Antibody Fv variants against a Bacteroidota ribosomal protein L7/L12 C-terminal domain-containing protein

Target sequence: MVKIIFESWDVGMRKIPFMKLLNEKAGVSLQEAKNLKDRLVDNNEIIEVEIDDEILAKEILEEAQKLKVNGRLESQ

Starting Fv, numbered sequentially along each chain: VH: EVQLVESGGGLVQPGGSLRLSCAASGYTFSNYYIHWVRQAPGKGLEWIGGIYPKNGETIFSPKFKGRFTISADTSKNTAYLQMNSLRAEDTAVYYCARARGTFVLRYWGQGTLVTVSS VL: DIQMTQSPSSLSASVGDRVTITCRASSSDESISVHWYQQKPGKAPKLLIYSESRLQSGVPSRFSGSRSGTDFTLTISSLQPEDFATYYCQQSDISTQGITFGQGTKVEIK

Here is the predicted structure of the unmutated complex.
């Protein structure tokens, strides 16, 4: 119900830990986590992840930012 | 509420076959991996394999590949473990578990006992 | 294949004790994660900690986990009567898509 928008990445972005964050904390399948990471990194696509809980979404975004993935929670 | 219910356990002779069912409810069945894990009496947990029902992809412990197969029927919200060429050492409680993502086994069924004995 | 060594195999402790259980992976690869489960007799395992240190919703905060290289630790800061159980570590590897359990640690009342 909350969307996390991942918009870009910085030099030194940690790909494997980002995939693990999506798979293990966000609950996205490994196949989909790989697809999202590849689209963000290889194609510079903006990607979205839906999370039911706003607190969980904020935590995921904060962890992603530590991995040098830039994003935001969807604004109204 | 997420619920998993195993069934199909029982007594079987060595060399026999048995199919276990894992009936799932309370979530969108196709979106989550389901795994099979067994536990012999007095022993530890042993992973068998898992399935992603949306595309039928399976992952397996090398120990069980070939003798055991995993399938899912999305119209029945049910995963299956087909066990062939059963041996006494396959005697165990068999659990199904639904993952958070792929590997984190968040929800477990109650288990079903399989006894392989003459 | 990744091998998990879990220790100790059993321990005796009193209510209020700090308890530490360790698993060691054969590799420190970033693709590896470790998760922890509690199992009581006659019951299915219950998830406690996932991804080394993330506390599963509804699990008391006296449970914690950590990683240092190939060593993964579950800690119970002040053991309670309901914590007498068997604990399992479980490794996952997103590169090989494999799961391995440790052998378990039985925590008994002293």
């Amino acid at each position: 119900m909350v969307k996390i928008i991942f918009e870009s990445w910085d030099v030194g972005m940690r790909k494997i830990p980002f995939m693990k964050l999506l798979n293990e904390k966000a609950g996205v399948s490994l196949q989909e986590a790989k697809n999202l990471k590849d689209r963000l990194v290889d194609n510079n696509e903006i990607i979205e992840v839906e999370i039911d809980d706003e607190i969980l979404a904020k935590e995921i975004l904060e962890e992603a930012q530590k991995l040098k993935v830039n994003g935001r929670l969807e604004s109204q | 509420e997420v619920q998993l219910v195993e069934s199909g356990g029982g007594l079987v002779q060595p060399g026999g076959s048995l199919r276990l069912s894992c009936a799932a409810s309370g979530y969108t069945f196709s979106n989550y991996y389901i795994h099979w894990v067994r536990q012999a009496p007095g022993k530890g947990l042993e992973w068998i394999g898992g399935i992603y029902p949306k595309n039928g992809e399976t992952i397996f412990s090398p120990k069980f590949k070939g003798r055991f197969t995993i399938s899912a029927d999305t119209s029945k919200n049910t995963a299956y473990l087909q066990m062939n060429s059963l041996r006494a050492e396959d005697t165990a409680v068999y659990y199904c578990a639904r993952a958070r993502g792929t590997f984190v086994l968040r929800y477990w069924g109650q288990g079903t006992l399989v006894t392989v004995s003459s | 294949d990744i091998q998990m060594t879990q220790s100790p195999s059993s321990l005796s402790a009193s209510v209020g004790d700090r308890v530490t259980i360790t698993c060691r992976a054969s590799s420190s690869d970033e693709s590896i994660s470790v998760h922890w489960y509690q199992q009581k007799p006659g019951k299915a395992p219950k998830l406690l900690i996932y991804s080394e240190s993330r506390l599963q919703s509804g699990v008391p905060s006296r449970f914690s986990g950590s990683r240092s290289g190939t060593d993964f630790t579950l800690t119970i800061s002040s053991l309670q009567p309901e914590d007498f159980a068997t604990y399992y570590c479980q490794q996952s590897d997103i590169s090989t898509q494999g799961i391995t359990f440790g052998q378990g640690t039985k925590v008994e009342i002293k």

All structures and binding effects described here were computed, not measured.

1. Light-chain R54T replaced a CDR-L2 arginine that formed a salt bridge with target E63 but lay against the like-charged K25. The variant's predicted engagement with the target intensified. Threonine hydrogen-bonded to target K25 and E59, and relief of the repulsion probably outweighed the lost bridge. This became the parent, which was replaced only when a variant beat it.

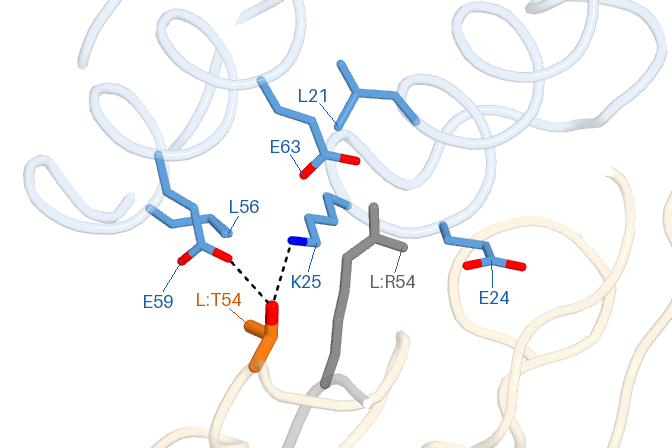
Light-chain R54T near target K25, E59 and E63, with the old side chain gray, the new one orange and target residues blue. Dashes in these pictures mark polar contacts in a single prediction; the text counts only contacts that most of the models share.

2. Light-chain S33D/Y50W/T54Y changed a serine hydrogen-bonded to target K20 and E24, a framework tyrosine against K25, and the new threonine. Per the model, this greatly impaired recognition. D33 paired with target K20, W50 met E24 and K25, and Y54 reached K25 and E63. However, light-chain positions 33 and 51 both lost their hydrogen bonds to target E24, possibly because the added carboxylate repelled it.

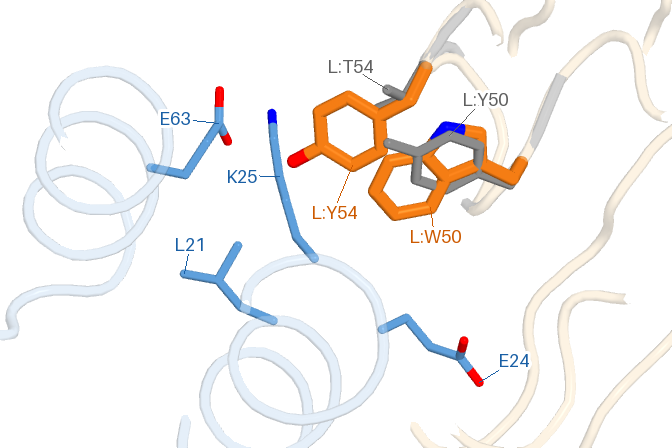
Light-chain T54Y/Y50W near target E24, K25 and E63, with the old binder laid onto the new pose.

3. Heavy-chain T102Y came with light-chain S31Y/H35R. T102 had hydrogen-bonded to target N23 and the L30 backbone, while S31 grazed I16 and K20, and H35 grazed E24. The binder was predicted to underperform the parent badly. It could not be placed reliably, so contacts offered no explanation, though three larger side chains may have crowded the interface.

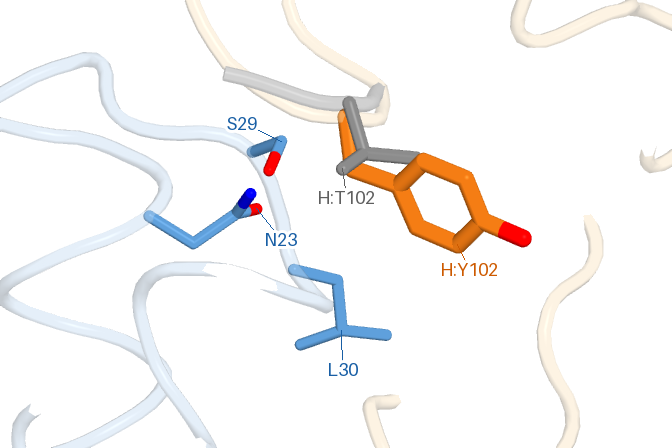
Heavy-chain T102Y near target N23, S29 and L30, with the variant laid onto the earlier design's pose.

4. Heavy-chain G101R/V104A and light-chain S95Y altered three marginal contacts: G101 with target N23, G27 and V28, V104 with E24, and S95 with I16. According to the prediction, the binder became much worse at holding the target. R101 lay along target G27, V28 and S29 and bonded to the G27 backbone, Y95 met I16, and A104 made no lasting contact. Light-chain I94 lost target I16, so the added bulk may have disturbed the existing fit.

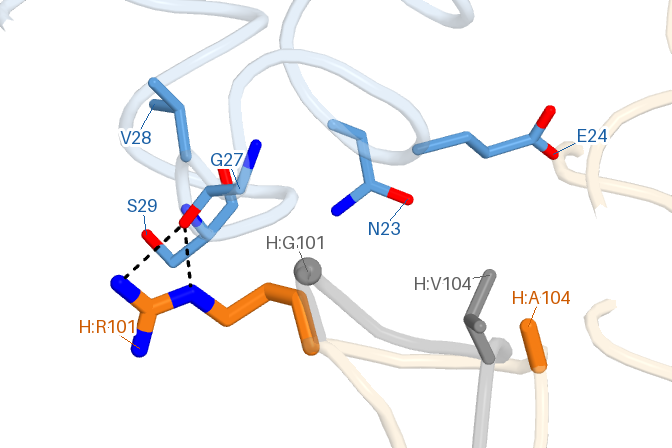
Heavy-chain G101R/V104A near target N23, E24, G27, V28 and S29.

5. Heavy-chain G101H enlarged the same glycine, and light-chain I94V shortened a CDR-L3 residue resting on target I16, M19 and K20. Predicted engagement faded sharply. No dependable binding mode emerged, leaving crowding at 101 and reduced hydrophobic contact at 94 as possible causes.

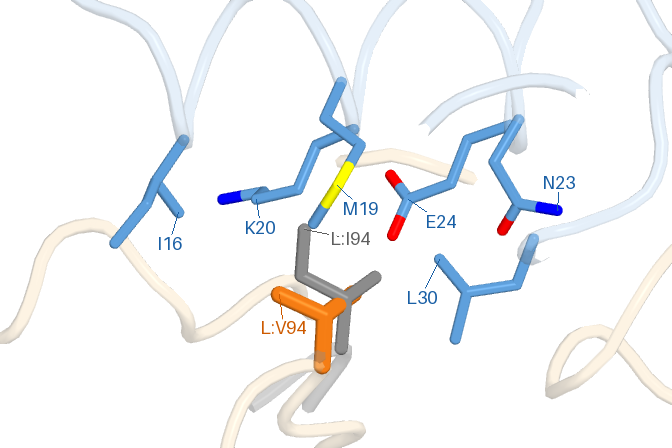
Light-chain I94V near target I16, M19 and K20.

6. Heavy-chain G101I/F103N and light-chain S31E changed the glycine, a phenylalanine skimming target N23 and L30, and the serine near I16 and K20. In the model, recognition was severely impaired. The complex was too uncertain to interpret, although a branched residue may have strained CDR-H3 where glycine had allowed it to bend.

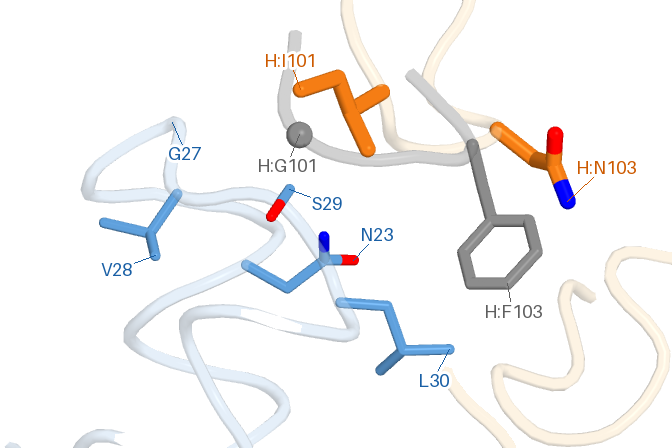
Heavy-chain G101I/F103N near target N23, G27, V28 and L30.

7. Light-chain S51Q lengthened a serine that hydrogen-bonded to target E24 and touched K25. The binder underperformed the parent in the prediction. Glutamine kept the K25 contact but lost the E24 bond, suggesting that it was too long to place its donor where the hydroxyl had been.

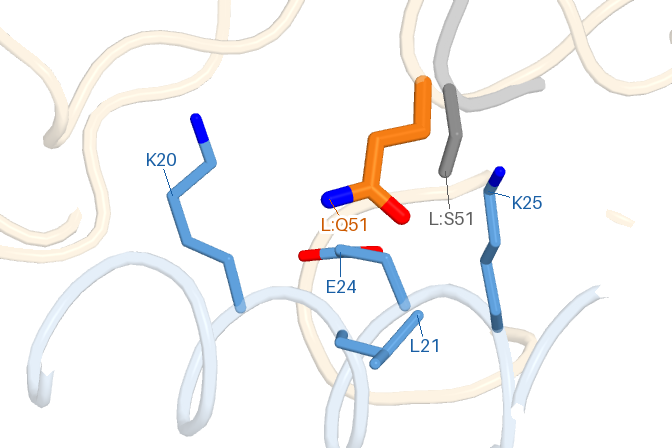
Light-chain S51Q near target K20, E24 and K25.

8. Heavy-chain G101L/T102I/F103L rewrote the CDR-H3 stretch facing target N23 and G27 through L30, including the hydrogen-bonding threonine. The predicted hold on the target became far worse. No trustworthy placement was found, but these aliphatic side chains could supply neither threonine's hydroxyl nor glycine's flexibility.

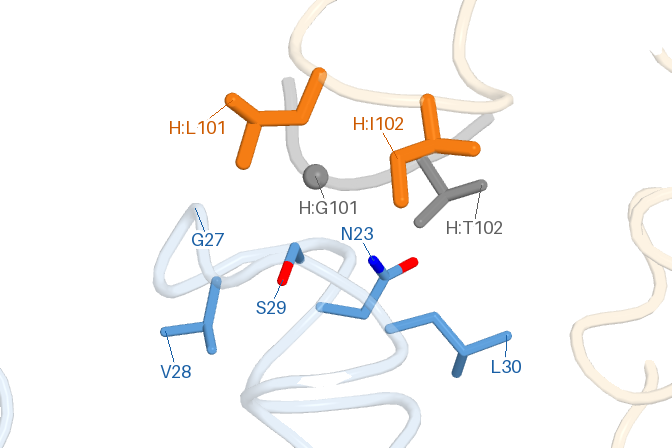
Heavy-chain T102I/G101L near target N23, G27, S29 and L30.

9. Heavy-chain G101V changed only the glycine beside target N23, G27 and V28. Modelled engagement faded. Valine touched target G27, but heavy-chain Y52 lost target S29 and light-chain I94 lost I16. Even a modest side chain here apparently shifted the fit, consistent with the earlier variants that replaced this glycine.

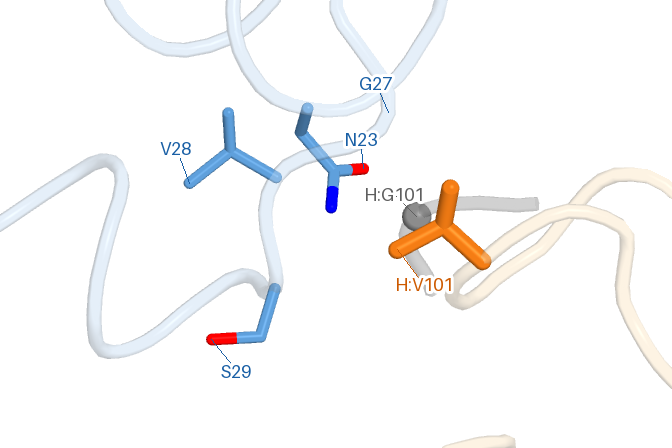
Heavy-chain G101V near target N23, G27 and V28.

10. Heavy-chain S30T/N55D changed a serine with no stable contact and an asparagine hydrogen-bonded to target Q31. Per the model, recognition probably stayed intact. T30 remained out of contact and D55 kept the Q31 bond, plausibly because aspartate also accepts hydrogen bonds. Neither mutation was carried forward.

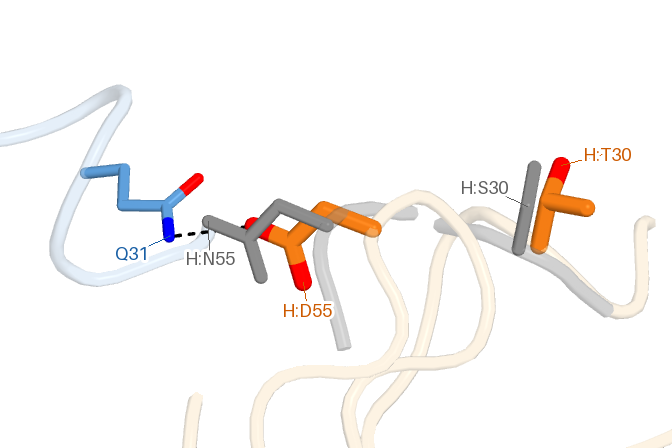
Heavy-chain N55D/S30T, shown with target Q31.

11. Light-chain S31L/E52D/I94F changed the serine grazing target I16 and K20, a glutamate without lasting contact, and the isoleucine on I16, M19 and K20. The binder was predicted to outperform the parent. L31 settled against target I16, P17 and K20, F94 extended its position's reach to N23 and L30, and D52 made no steady contact. Fuller burial of this partly hydrophobic helical surface was the likely benefit, though no mutation was isolated. All three entered the parent.

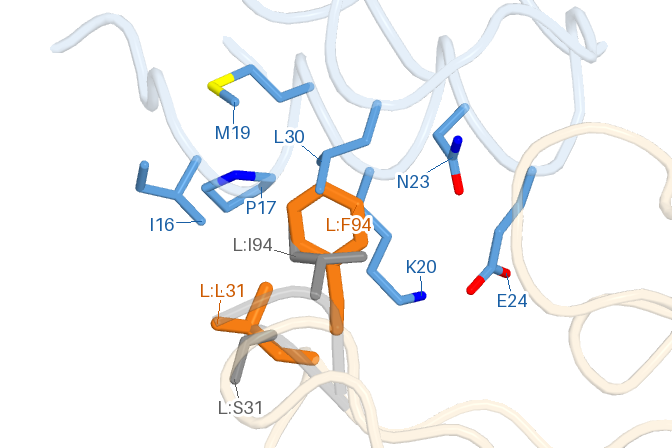
Light-chain I94F/S31L near target I16, P17, M19, K20, N23 and L30.

12. Light-chain E30Q/F94K replaced that phenylalanine and a glutamate that formed a salt bridge with target R14 and a backbone hydrogen bond to K20. According to the prediction, the binder held the target far less well. Q30 only brushed target K20, K94 only brushed I16, and heavy-chain Y52 lost target S29 and Q31. Losing the ion pair and bringing charge to a hydrophobic patch probably both hurt.

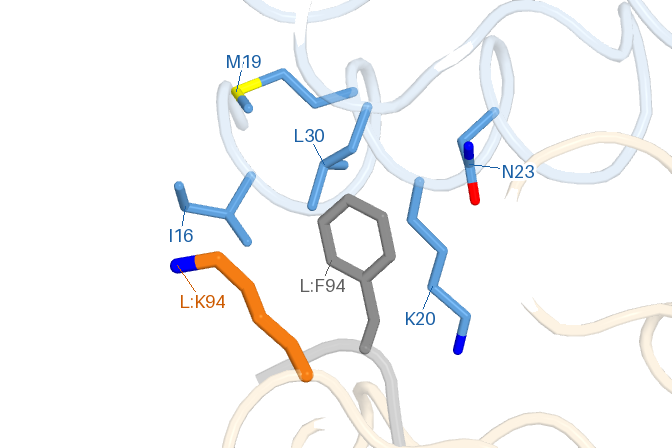
Light-chain F94K near target I16, M19, K20 and L30.

13. Heavy-chain Y52F came with light-chain S51T/S92G. Y52 had hydrogen-bonded to target S29 and touched Q31, S51 had bonded to E24 and touched K25, and S92 had skimmed E24. Predicted engagement weakened. T51 preserved both contacts, whereas F52 merely rested on target S29 and G92 fell out of contact. Light-chain E30 also lost its bond to target K20. The two missing hydroxyls were plausible, unseparated causes.

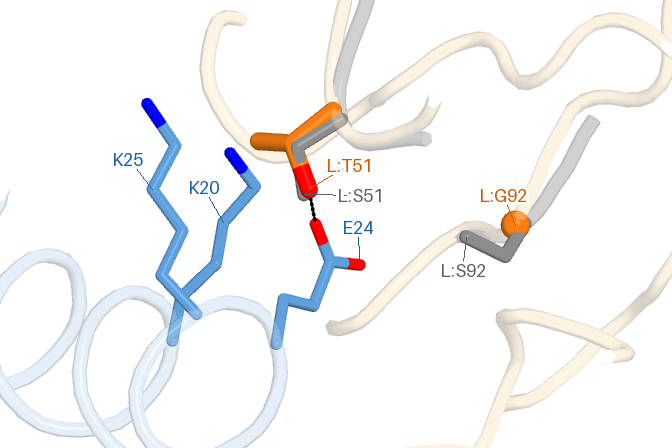
Light-chain S51T/S92G near target K20, E24 and K25.

14. Heavy-chain T102Q and light-chain E30Q/I32W changed the threonine bonded to target N23, the glutamate paired with R14, and an isoleucine grazing K20. In the model, recognition suffered greatly. Q102 still bonded to target N23 and the W32 backbone bonded to K20, but Q30 lost its contacts and light-chain R67 lay near the like-charged target K20. Removing the glutamate may have worsened the charge balance, as in variant 12.

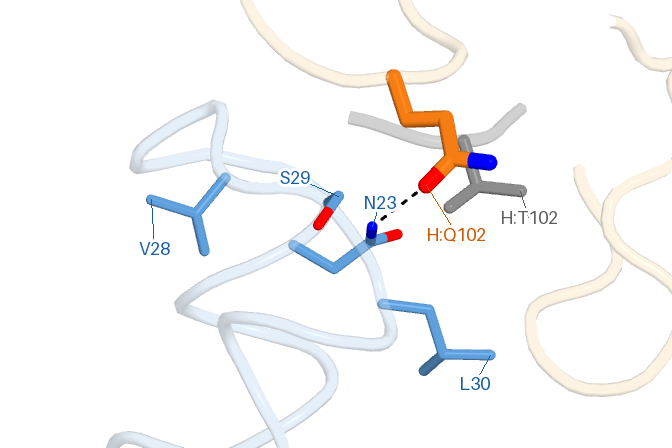
Heavy-chain T102Q near target N23, S29 and L30.

15. Heavy-chain G101R/T102V replaced the glycine, now bonded backbone to backbone with target G27, and the threonine bonded to N23. The binder was predicted to fall far short of the parent. R101 again lay along target G27 to S29, V102 touched L30 without the N23 bond, and heavy-chain Y52 lost its contacts. Valine matches threonine's shape but lacks its hydroxyl, which may have compounded the cost of replacing glycine.

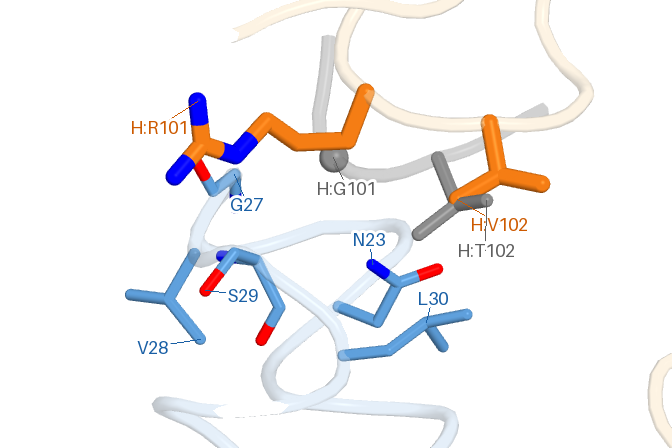
Heavy-chain G101R/T102V near target N23, G27, V28, S29 and L30.

16. Heavy-chain R106D changed an arginine with no steady contact, and light-chain T54Y replaced the threonine bonded to target K25 and E59. According to the prediction, the binder became better at holding the target. Y54 lay against target L21, K25 and E63, and heavy-chain R100 and V104 gained packing on E24, although heavy-chain Y52 lost its contacts. The ring probably buried more surface, while D106, still out of contact, may have acted through charge or loop shape. Both entered the parent, suggesting that variant 2 had suffered from its other mutations.

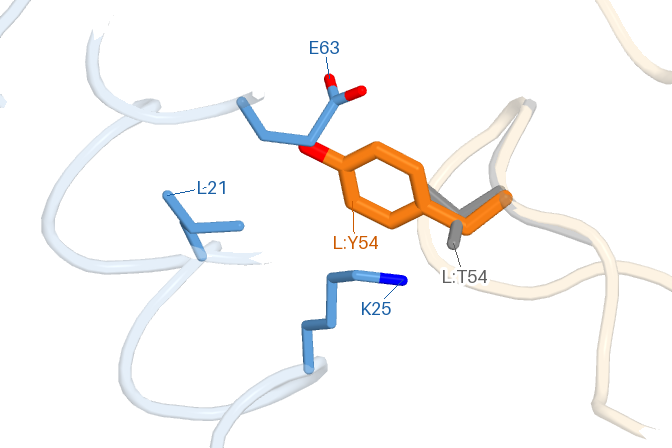
Light-chain T54Y near target L21, K25 and E63, with the old binder laid onto the new pose.

17. Heavy-chain K54G/R100Y and light-chain L31S changed a lysine without stable contact, an arginine against target E24 and K25, and the leucine on I16. Predicted engagement dropped steeply. Y100 spread across target E24 to G27 and bonded to the K25 backbone, S31 only brushed K20, and G54 remained out of contact. Heavy-chain T102 lost its backbone bond to target N23, and V104 lost E24. Uncovering I16 and shifting CDR-H3 may both have contributed.

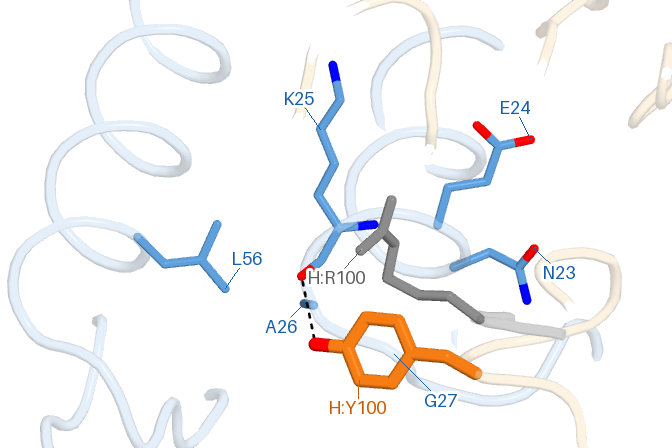
Heavy-chain R100Y near target E24, K25, A26 and G27.

Variant 16 was the best overall, with a confidently modelled interface and far better predicted binding than the starting Fv. It carried heavy-chain R106D and light-chain S31L/E52D/R54Y/I94F.

Final sequence: VH: EVQLVESGGGLVQPGGSLRLSCAASGYTFSNYYIHWVRQAPGKGLEWIGGIYPKNGETIFSPKFKGRFTISADTSKNTAYLQMNSLRAEDTAVYYCARARGTFVLDYWGQGTLVTVSS VL: DIQMTQSPSSLSASVGDRVTITCRASSSDELISVHWYQQKPGKAPKLLIYSDSYLQSGVPSRFSGSRSGTDFTLTISSLQPEDFATYYCQQSDFSTQGITFGQGTKVEIK

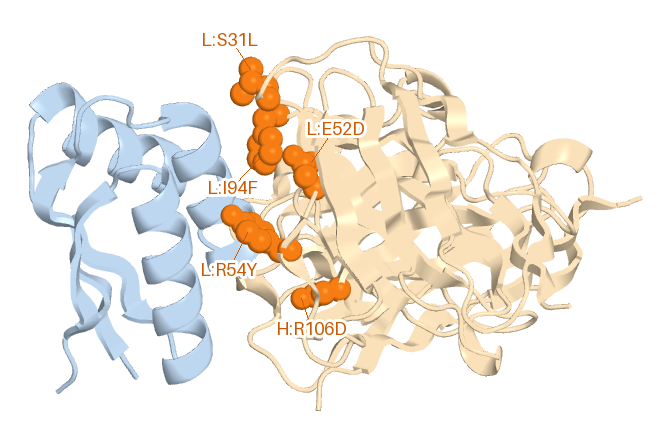
The final complex, with the target pale blue, the binder pale orange and side chains that differ from the start as orange spheres.

The predictions favored a binder that covered the target's helical surface from I16 to K25. Hydrophobic bulk suited the light chain: leucine at 31 against target I16, phenylalanine at 94 over M19, K20 and L30, and tyrosine at 54 along L21, K25 and E63. Polar contacts complemented these, with light-chain E30 pairing with target R14 and the short hydroxyl side chains of light-chain S33 and S51 bonding to E24. In the heavy chain, the predictions favored R100 against target E24 and K25, glycine at 101, and threonine at 102 bonded to N23.

The clearest things to avoid, each seen in a single mutation, were arginine at light-chain 54 beside target K25, glutamine at light-chain 51 and valine at heavy-chain 101. Combined variants also argued against other side chains at heavy-chain 101, replacing heavy-chain T102, neutralizing light-chain E30, and placing charge at light-chain 33 or 94. New contacts often accompanied worse predictions when established ones were lost.